# Fitting a nanobody to the helical face of a DUF1564 protein

How do you cover a greasy surface while also satisfying the polar groups scattered through it? That is the problem posed by this site on a bacterial DUF1564 family protein. Its helices present leucine, isoleucine and tyrosine side chains, with charged loops nearby, so a binder has to bury hydrocarbon without stranding hydroxyls or charges.

Target sequence: MPSQKRETSYDYVCFSELLYEYDKPKETEKKIKRRLKYYELGDYDQDRVDTIRKLKNDLSEEIQKNSGSKYYLGSKEIYAALNDFDFDLLLKDFQLKYQRISKDDMSSILLIAIYTYYLR

Starting nanobody: QVQLQESGGGLVQPGGSLRLSCAASGFTSRSPFESWVRQAPGEGREWVSSIFPYGDFIYYADSVKGRFTIARDNVKNTLYLLMDSLKSDDTAVYYCARGSSNSIRFDSWGQGTQVTVSS

In silico complex, binder last:
């Protein structure tokens, strides 16, 4: 096959870089700009990036509550703790709060957040 | 509907290496994450490693960290697991699995490939 399909988006690119931002916002901005250009997703939009940063922070705070989260269902297994959180309710509530973000992107972002903030 | 086929298993000595492959065929769509899961005889399934789109996020179970490497070739639509420093505890059937954008459960599984580590 001559070319690789691209199934990334603006919001996913932003989230993926912001997850590792730590204390390096200028480096993160440069990486986001480079990827937006490479995938032809449009110009850097500060408000849109800041929305994804807020989403990342909201998810970090909620998921790190562990059993204190209203989305926590409990754990019966050491294996596959992703199901410890109510993914359907997380997706429903966060889509309502962040309506601009597509369902596919929100689903990917939620899965990565659970891996990052709960399982790691 | 996607079909997953694992290959590359076999019998190896402790300390040996194997590379597992998981080819996807049929109708394919964007996958939010792909994983390797293993099951030893009489045991439950054990998550081994996951990789998210574009290789941005890679996770390993503690039992394999530093010894196993997950990778994806998006052109060939193939997932790999490079296993080094194999131990008897790694003996299992290895499955590749795909998550759904609408569920955190694995909704597509391969048939598995046997890895046996014995002296």
């Amino acid at each position: 096959m001559p070319s690789q399909k691209r199934e990334t988006s603006y919001d996913y690119v932003c989230f993926s870089e912001l997850l590792y931002e730590y204390d390096k916002p200028k480096e993160t901005e440069k990486k986001i700009k480079r990827r937006l250009k490479y995938y032809e997703l449009g110009d850097y939009d500060q408000d849109r990036v800041d929305t994804i940063r807020k989403l990342k922070n909201d998810l970090s705070e909620e998921i790190q509550k562990n059993s204190g989260s209203k989305y926590y269902l409990g754990s019966k297994e050491i294996y596959a703790a992703l199901n410890d959180f109510d993914f359907d309710l997380l997706l429903k509530d966060f889509q309502l709060k962040y309506q601009r973000i597509s369902k596919d992107d929100m689903s990917s972002i939620l899965l990565i957040a659970i891996y990052t903030y709960y399982l790691r | 509907q996607v079909q997953l086929q694992e290959s590359g298993g076999g019998l190896v000595q402790p300390g040996g290496s194997l590379r597992l492959s998981c080819a996807a065929s049929g109708f394919t769509s964007r996958s939010p994450f792909e994983s390797w899961v293993r099951q030893a005889p009489g045991e439950g399934r054990e998550w081994v490693s996951s990789i998210f789109p574009y290789g941005d996020f890679i996770y390993y179970a503690d039992s394999v960290k530093g010894r196993f490497t997950i990778a994806r070739d998006n052109v060939k639509n193939t997932l790999y697991l490079l296993m080094d420093s194999l131990k008897s505890d790694d003996t299992a059937v290895y499955y590749c699995a795909r998550g759904s954008s609408n569920s955190i459960r694995f909704d597509s599984w391969g048939q598995g490939t046997q890895v046996t580590v014995s002296s």

All structures and outcomes here are computed, not measured, with each change judged by how a structure prediction model rates the interface. Numbering runs sequentially along each chain and follows no antibody scheme. Every round makes substitutions in the working design, meaning the best nanobody so far.

## CDR2, the framework and their neighbors

Round 1 tries Ser50Ile + Phe57Leu, and the pair is disfavored by the calculation. In the starting nanobody, Phe57 of CDR2 rests against target Ser16, Leu19, Tyr20 and Ile112, while framework Ser50 just grazes target Tyr115. Leucine may cover that patch less fully than a flat ring, and isoleucine may crowd the tyrosine. The variant cannot be placed reliably, so both explanations are inferences, and the starting sequence remains the working design.

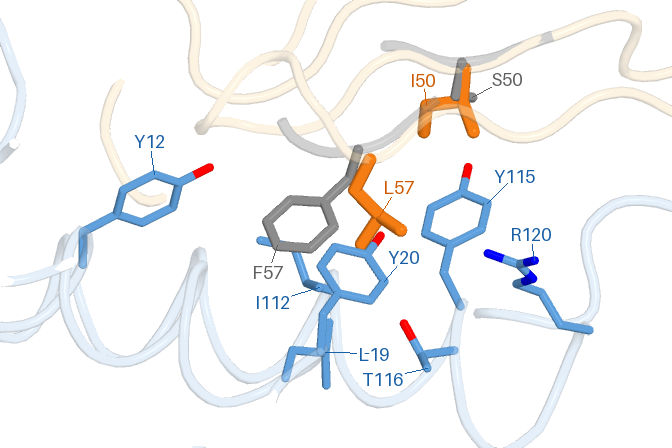
Phe57Leu and Ser50Ile are laid onto the earlier pose, with old side chains gray, new ones orange and target residues, including Leu19, Tyr20 and Tyr115, blue. Each close-up shows one of several predicted models, with close polar atoms joined by dashes; some don't hold up in repeat predictions, and the text doesn't count them.

In round 2, Ser31Tyr + Ser50Pro + Tyr59Phe + Ser101Asn is predicted to diminish binding and is dropped. Binder Tyr59 lies against target Tyr115 and hydrogen bonds to target Thr116, a bond that a phenylalanine side chain cannot make. Proline could also distort the framework strand. Binder Ser31 has little contact and Ser101 bonds through its backbone to target Ser107, but without a dependable new pose the blame cannot be divided.

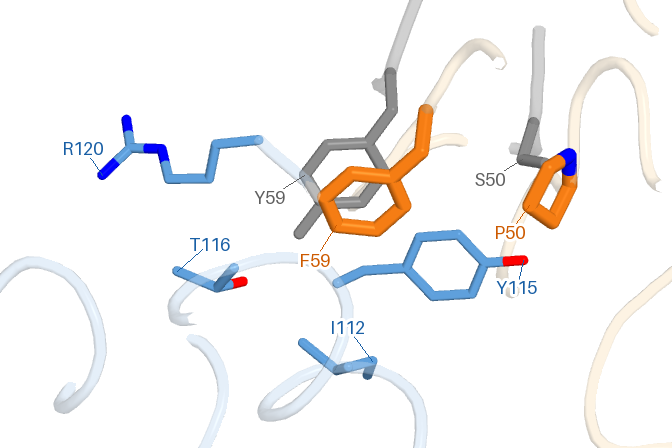
Tyr59Phe and Ser50Pro appear beside target Ile112, Tyr115 and Thr116.

Phe52Leu + Phe57Ile, in round 3, is computed to be unfavorable and is not kept. Binder Phe52 spans target Leu111, Ile112 and Tyr115, next to the patch under binder Phe57. Both replacements are hydrophobic, yet no convincing complex emerges, which suggests that size or shape matters in at least one of these spots.

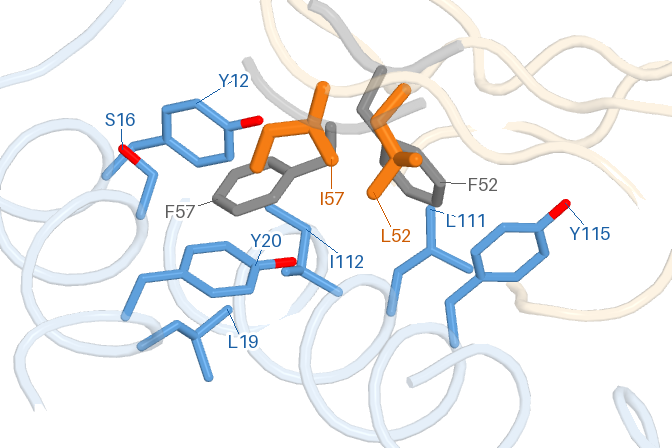
Phe57Ile and Phe52Leu are shown with target Leu19, Tyr20, Leu111, Ile112 and Tyr115.

## Where the three loops meet the target

Round 4 combines Arg30Ser + Pro32Tyr + Tyr54Asp + Ile104Leu, which is expected to reduce affinity and is set aside. Binder Tyr54 leans on target Glu7, Thr8 and Tyr12 and bonds to the backbone there, so aspartate would trade a ring for a negative charge near a glutamate. In CDR3, Ile104 nestles among target Leu82, Asn83, Phe87 and Leu111, where different branching may fit poorly. Binder Pro32 also meets Leu111, while Arg30 is peripheral. Where the new side chains go is uncertain.

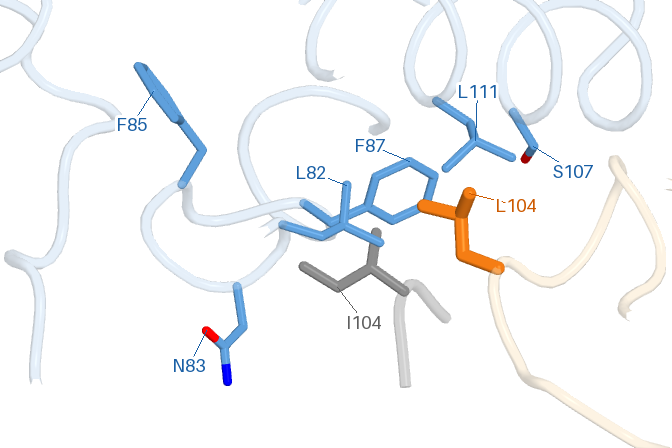
Ile104Leu is drawn among target Leu82, Asn83, Phe87 and Leu111.

Round 5, Phe33Ile + Asp56Phe, is predicted to be harmful, so nothing carries forward. Phe33 in CDR1 touches target Leu111, and Asp56 in CDR2 forms a salt bridge with target Arg35. Phenylalanine cannot keep that charge pair, a plausible cost, although the variant gives no trustworthy geometry to check.

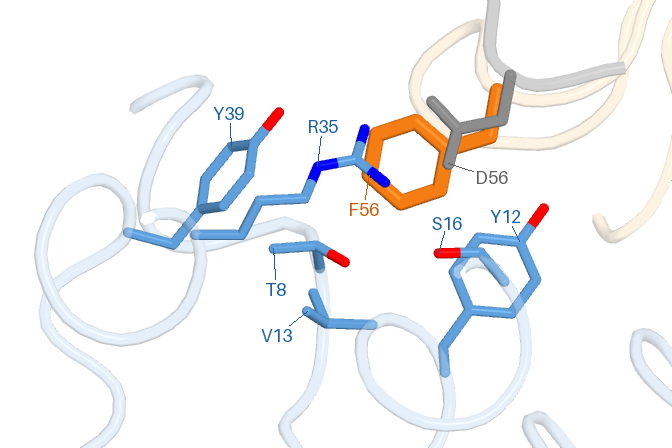
Asp56Phe is shown near target Tyr12, Arg35 and Tyr39.

The calculation disfavors round 6, Ser35Met + Tyr59His + Ser100Ala + Arg105Pro, and it too is discarded. Of these binder positions, only Tyr59 makes substantial contact, and the shorter histidine may fail to reach target Thr116. Proline could equally reshape CDR3, or methionine disturb the nanobody's own packing. The binding mode is left unresolved.

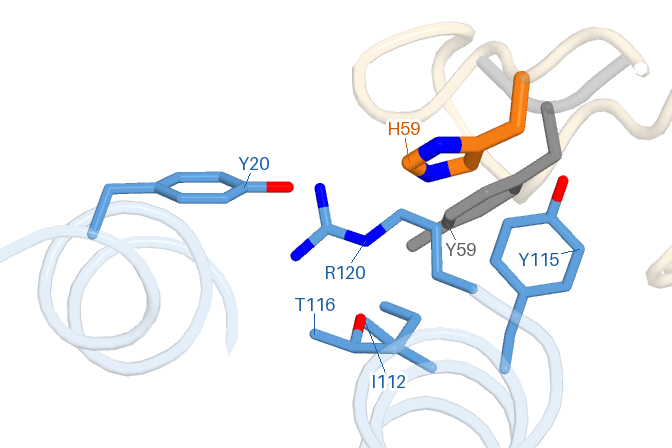
Tyr59His appears with target Ile112, Tyr115, Thr116 and Arg120.

Round 7 brings Pro32Leu + Phe33Leu + Tyr54His + Gly99Thr, which is predicted to be harmless but no improvement, so the working design stays. Binder Leu32 adds contact with target Ser107 and Ser108 while keeping Leu111, and binder Leu33 moves from target Leu111 to Tyr115. Binder His54 still bonds to the backbone of target Glu7 and rests on Thr8 and Tyr12, while binder Thr99 finds no steady partner.

Elsewhere, binder Phe57 gains contact with target Tyr12 as binder Pro53 loses its backbone bond to it. The gains and losses may simply cancel.

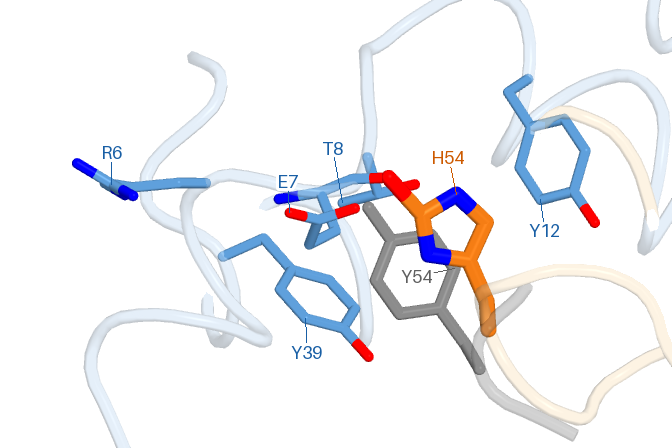
Tyr54His is drawn beside target Glu7, Thr8 and Tyr12.

## CDR3 and the surface around target Phe87

Ser31Gln + Ser103Lys is computed to be unfavorable in round 8 and is left behind. Binder Ser31 only brushes target Glu7, as binder Ser103 does target Phe87. With such light contacts and no reliable model of the variant, the structure does not explain the loss.

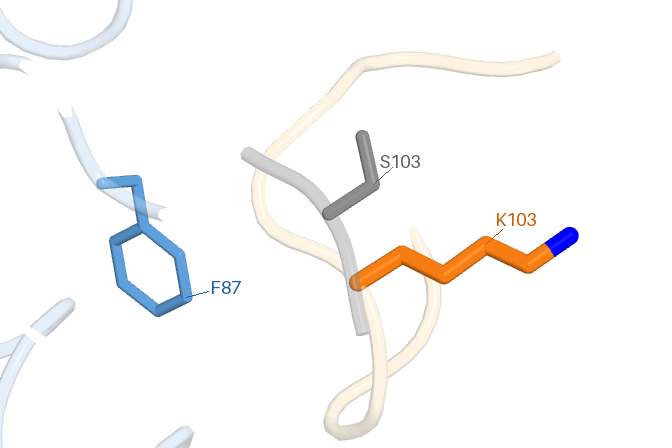
Ser103Lys is shown next to target Phe87.

In round 9, Arg30Ser + Ser100Lys + Asn102Gly + Ile104Leu is predicted to diminish binding and is not adopted. The first three positions only skim the target, which makes binder Ile104, lodged by target Leu82 and Phe87, the natural suspect. However, the new complex is poorly defined, and both tests of Ile104Leu also include Arg30Ser.

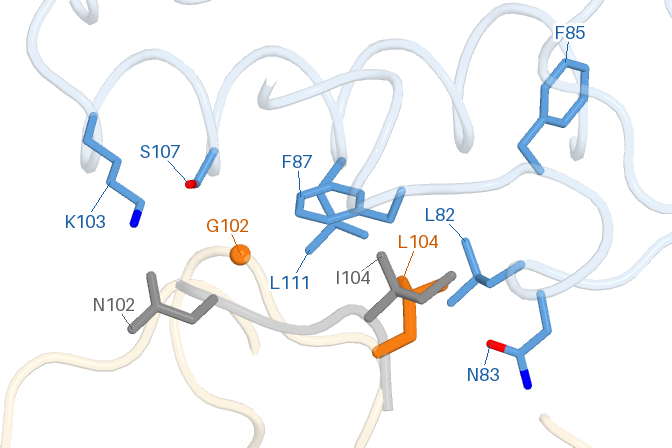
Ile104Leu and Asn102Gly appear with target Leu82, Asn83, Phe87 and Lys103.

Round 10 tests Pro32Tyr + Gly99Gln + Asn102Gly + Ser103Thr, which is favored by the calculation and becomes the working design. Binder Gly99 has no steady contact, whereas Gln99 hydrogen bonds to target Tyr115, plausibly supplying a polar partner in hydrophobic surroundings. Binder Tyr32 gives up the proline's contact with target Leu111, and Gly102 and Thr103 touch the target only lightly.

The whole pose also shifts. Binder Ser50 settles against target Tyr115, and binder Asp56 now pairs with target Arg6. Binder Phe52 leaves target Leu111 and Tyr115 for Tyr12, which loses its bond to binder Pro53. With so much moving, no single substitution can take the credit.

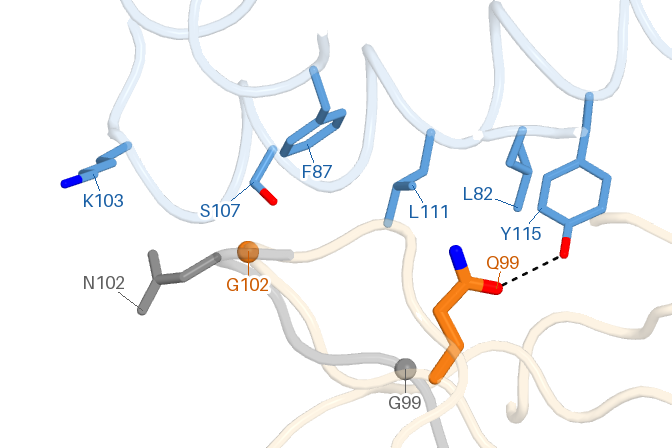
Asn102Gly and Gly99Gln are drawn with target Phe87, Ser107, Leu111 and Tyr115.

## Around target Tyr115 and Tyr12

Round 11, Phe33Val + Ser50Trp, is expected to reduce affinity and is rejected. In the shifted pose, binder Phe33 covers target Leu111, Ile112 and Tyr115, and binder Ser50 hydrogen bonds to that tyrosine. Tryptophan removes the small hydroxyl and probably needs more room than is available, while valine may leave a gap. The variant finds no clear docking position.

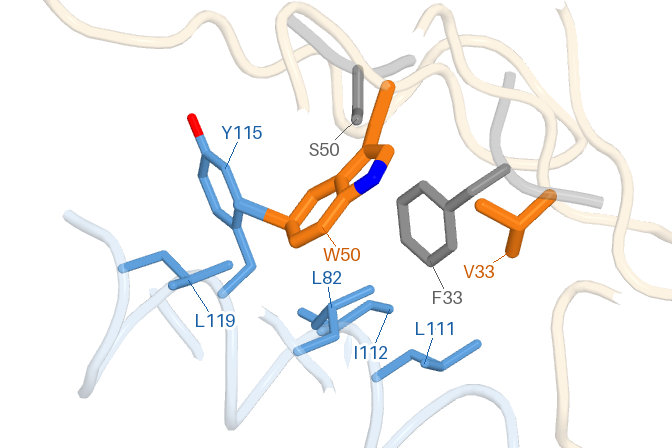
Ser50Trp and Phe33Val are shown against target Leu111, Ile112 and Tyr115.

Tyr54Asn + Phe57Val, in round 12, is strongly disfavored by the calculation and goes no further. Binder Tyr54 now lies along target Arg6, and binder Phe57 sits among target Tyr12, Ser16, Leu19, Tyr20 and Ile112. The variant's placement is doubtful, but shrinking both rings to short side chains likely sacrifices much buried surface.

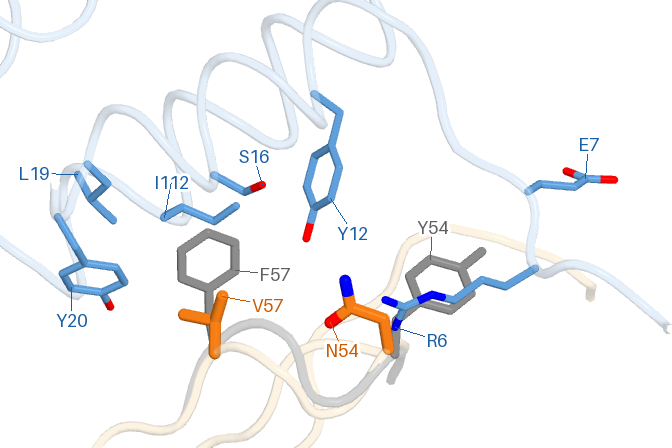
Phe57Val and Tyr54Asn are laid onto the earlier pose near target Arg6, Tyr12, Leu19 and Tyr20.

Round 13 introduces Tyr59Ser + Gly102Gln, predicted to be very harmful, and the working design stands. Serine keeps a hydroxyl but is probably too short to reproduce binder Tyr59's packing against target Tyr115 and Thr116 or its bond to the latter. Binder Gly102 hardly meets the target, though it might permit a turn that glutamine strains. No firm pose separates these possibilities.

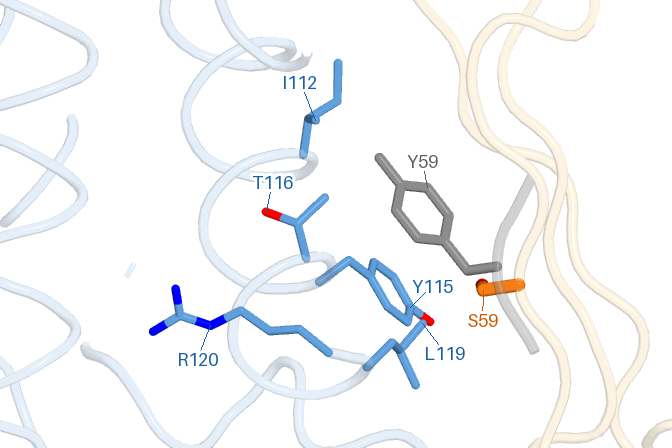
Tyr59Ser appears beside target Tyr115, Thr116 and Leu119.

In round 14, Phe52Leu + Asp56Asn is computed to be highly unfavorable and is dropped. Both binder residues engage target Tyr12, Phe52 by packing and Asp56 by a hydrogen bond, and Asp56 also holds the salt bridge to target Arg6. Asparagine has a similar shape but no charge. The lost ion pair, the lost ring or both could be why no credible complex results.

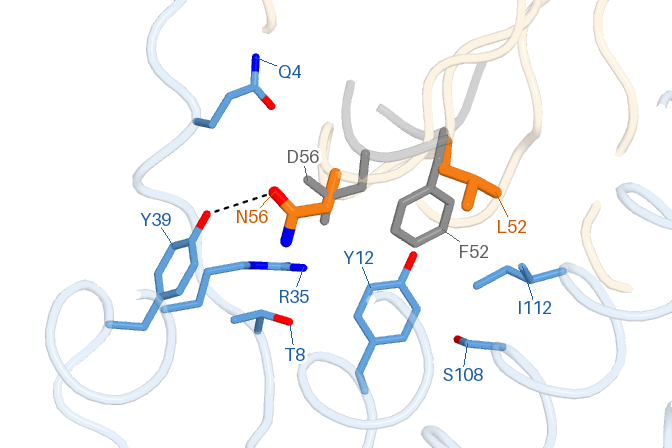
Asp56Asn and Phe52Leu are drawn with target Tyr12, Arg35 and Ile112.

## CDR1 and CDR3 near target Leu111

Round 15 tries Phe33Ile + Phe106Tyr, which is predicted to boost binding greatly and becomes the working design. Binder Ile33 keeps only target Leu111 from the ring's broader footprint, and binder Phe52 moves from target Tyr12 back to Tyr115. Binder position 106 trades a glancing contact with target Tyr115 for one with Leu82.

The smaller isoleucine may make room for Phe52, though the new tyrosine could contribute too. Trimming position 33 is no guarantee, since rounds 5, 7 and 11 do so in other company without a gain.

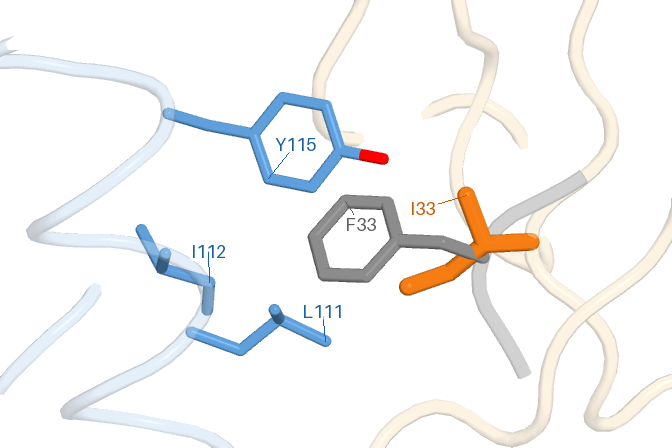
Phe33Ile is shown with target Leu111, Ile112 and Tyr115.

Glu34Met + Ser101Arg, in round 16, is expected to enhance affinity and is kept. Binder Ser101 only skirts target Ser108 and Leu111, and neither Arg101 nor either residue at binder position 34 contacts the target steadily. Binder Ile33 also loses its packing against target Leu111, so the contacts do not account for this gain.

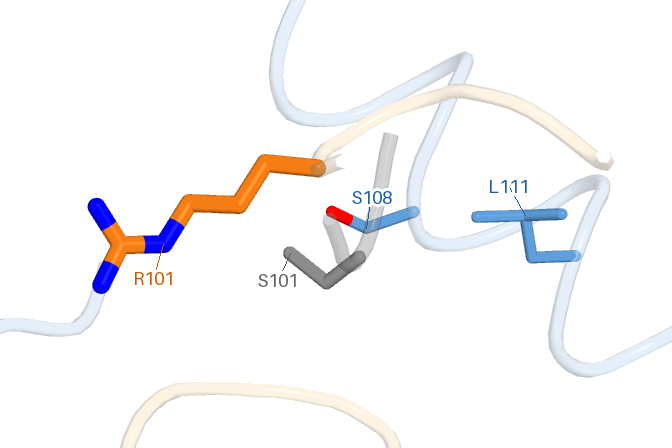
Ser101Arg appears near target Ser108 and Leu111.

## The interface as a whole

The best design overall carries the substitutions of rounds 10, 15 and 16: Pro32Tyr + Phe33Ile + Glu34Met + Gly99Gln + Ser101Arg + Asn102Gly + Ser103Thr + Phe106Tyr. The calculation strongly favors it over the start and models its interface with confidence.

Final nanobody: QVQLQESGGGLVQPGGSLRLSCAASGFTSRSYIMSWVRQAPGEGREWVSSIFPYGDFIYYADSVKGRFTIARDNVKNTLYLLMDSLKSDDTAVYYCARQSRGTIRYDSWGQGTQVTVSS

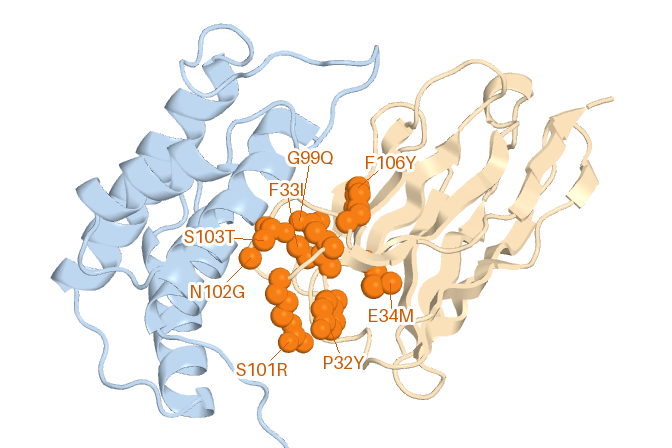
The whole final complex shows the target in pale blue and the binder in pale orange, with side chains that differ from the start as orange spheres.

The predictions favor a binder that surrounds target Tyr115 with both hydrophobic and polar partners. Binder Ile33, Trp47, Phe52 and Tyr59 supply the packing, while a small Ser50 and a longer Gln99 supply hydrogen bonds. Tyr59 also bonds to target Thr116, so both its ring and its hydroxyl look useful.

Beyond that center, they favor an aromatic binder Phe57 over target Leu19, Tyr20 and Ile112, and a branched binder Ile104 against target Leu82, Asn83 and Phe87. At the rim, an acidic binder Asp56 and the ring of Tyr54 meet target Arg6, while framework Glu43, Arg45 and Glu46 engage the target loop bearing Glu77 and Tyr79.

The predictions argue against combinations that make binder Phe52 or Phe57 aliphatic, neutralize Asp56, replace Tyr59 or Ile104, or put bulk or proline at position 50. Every round changes several residues at once, so these are patterns across variants, and the effect of any one substitution remains an inference.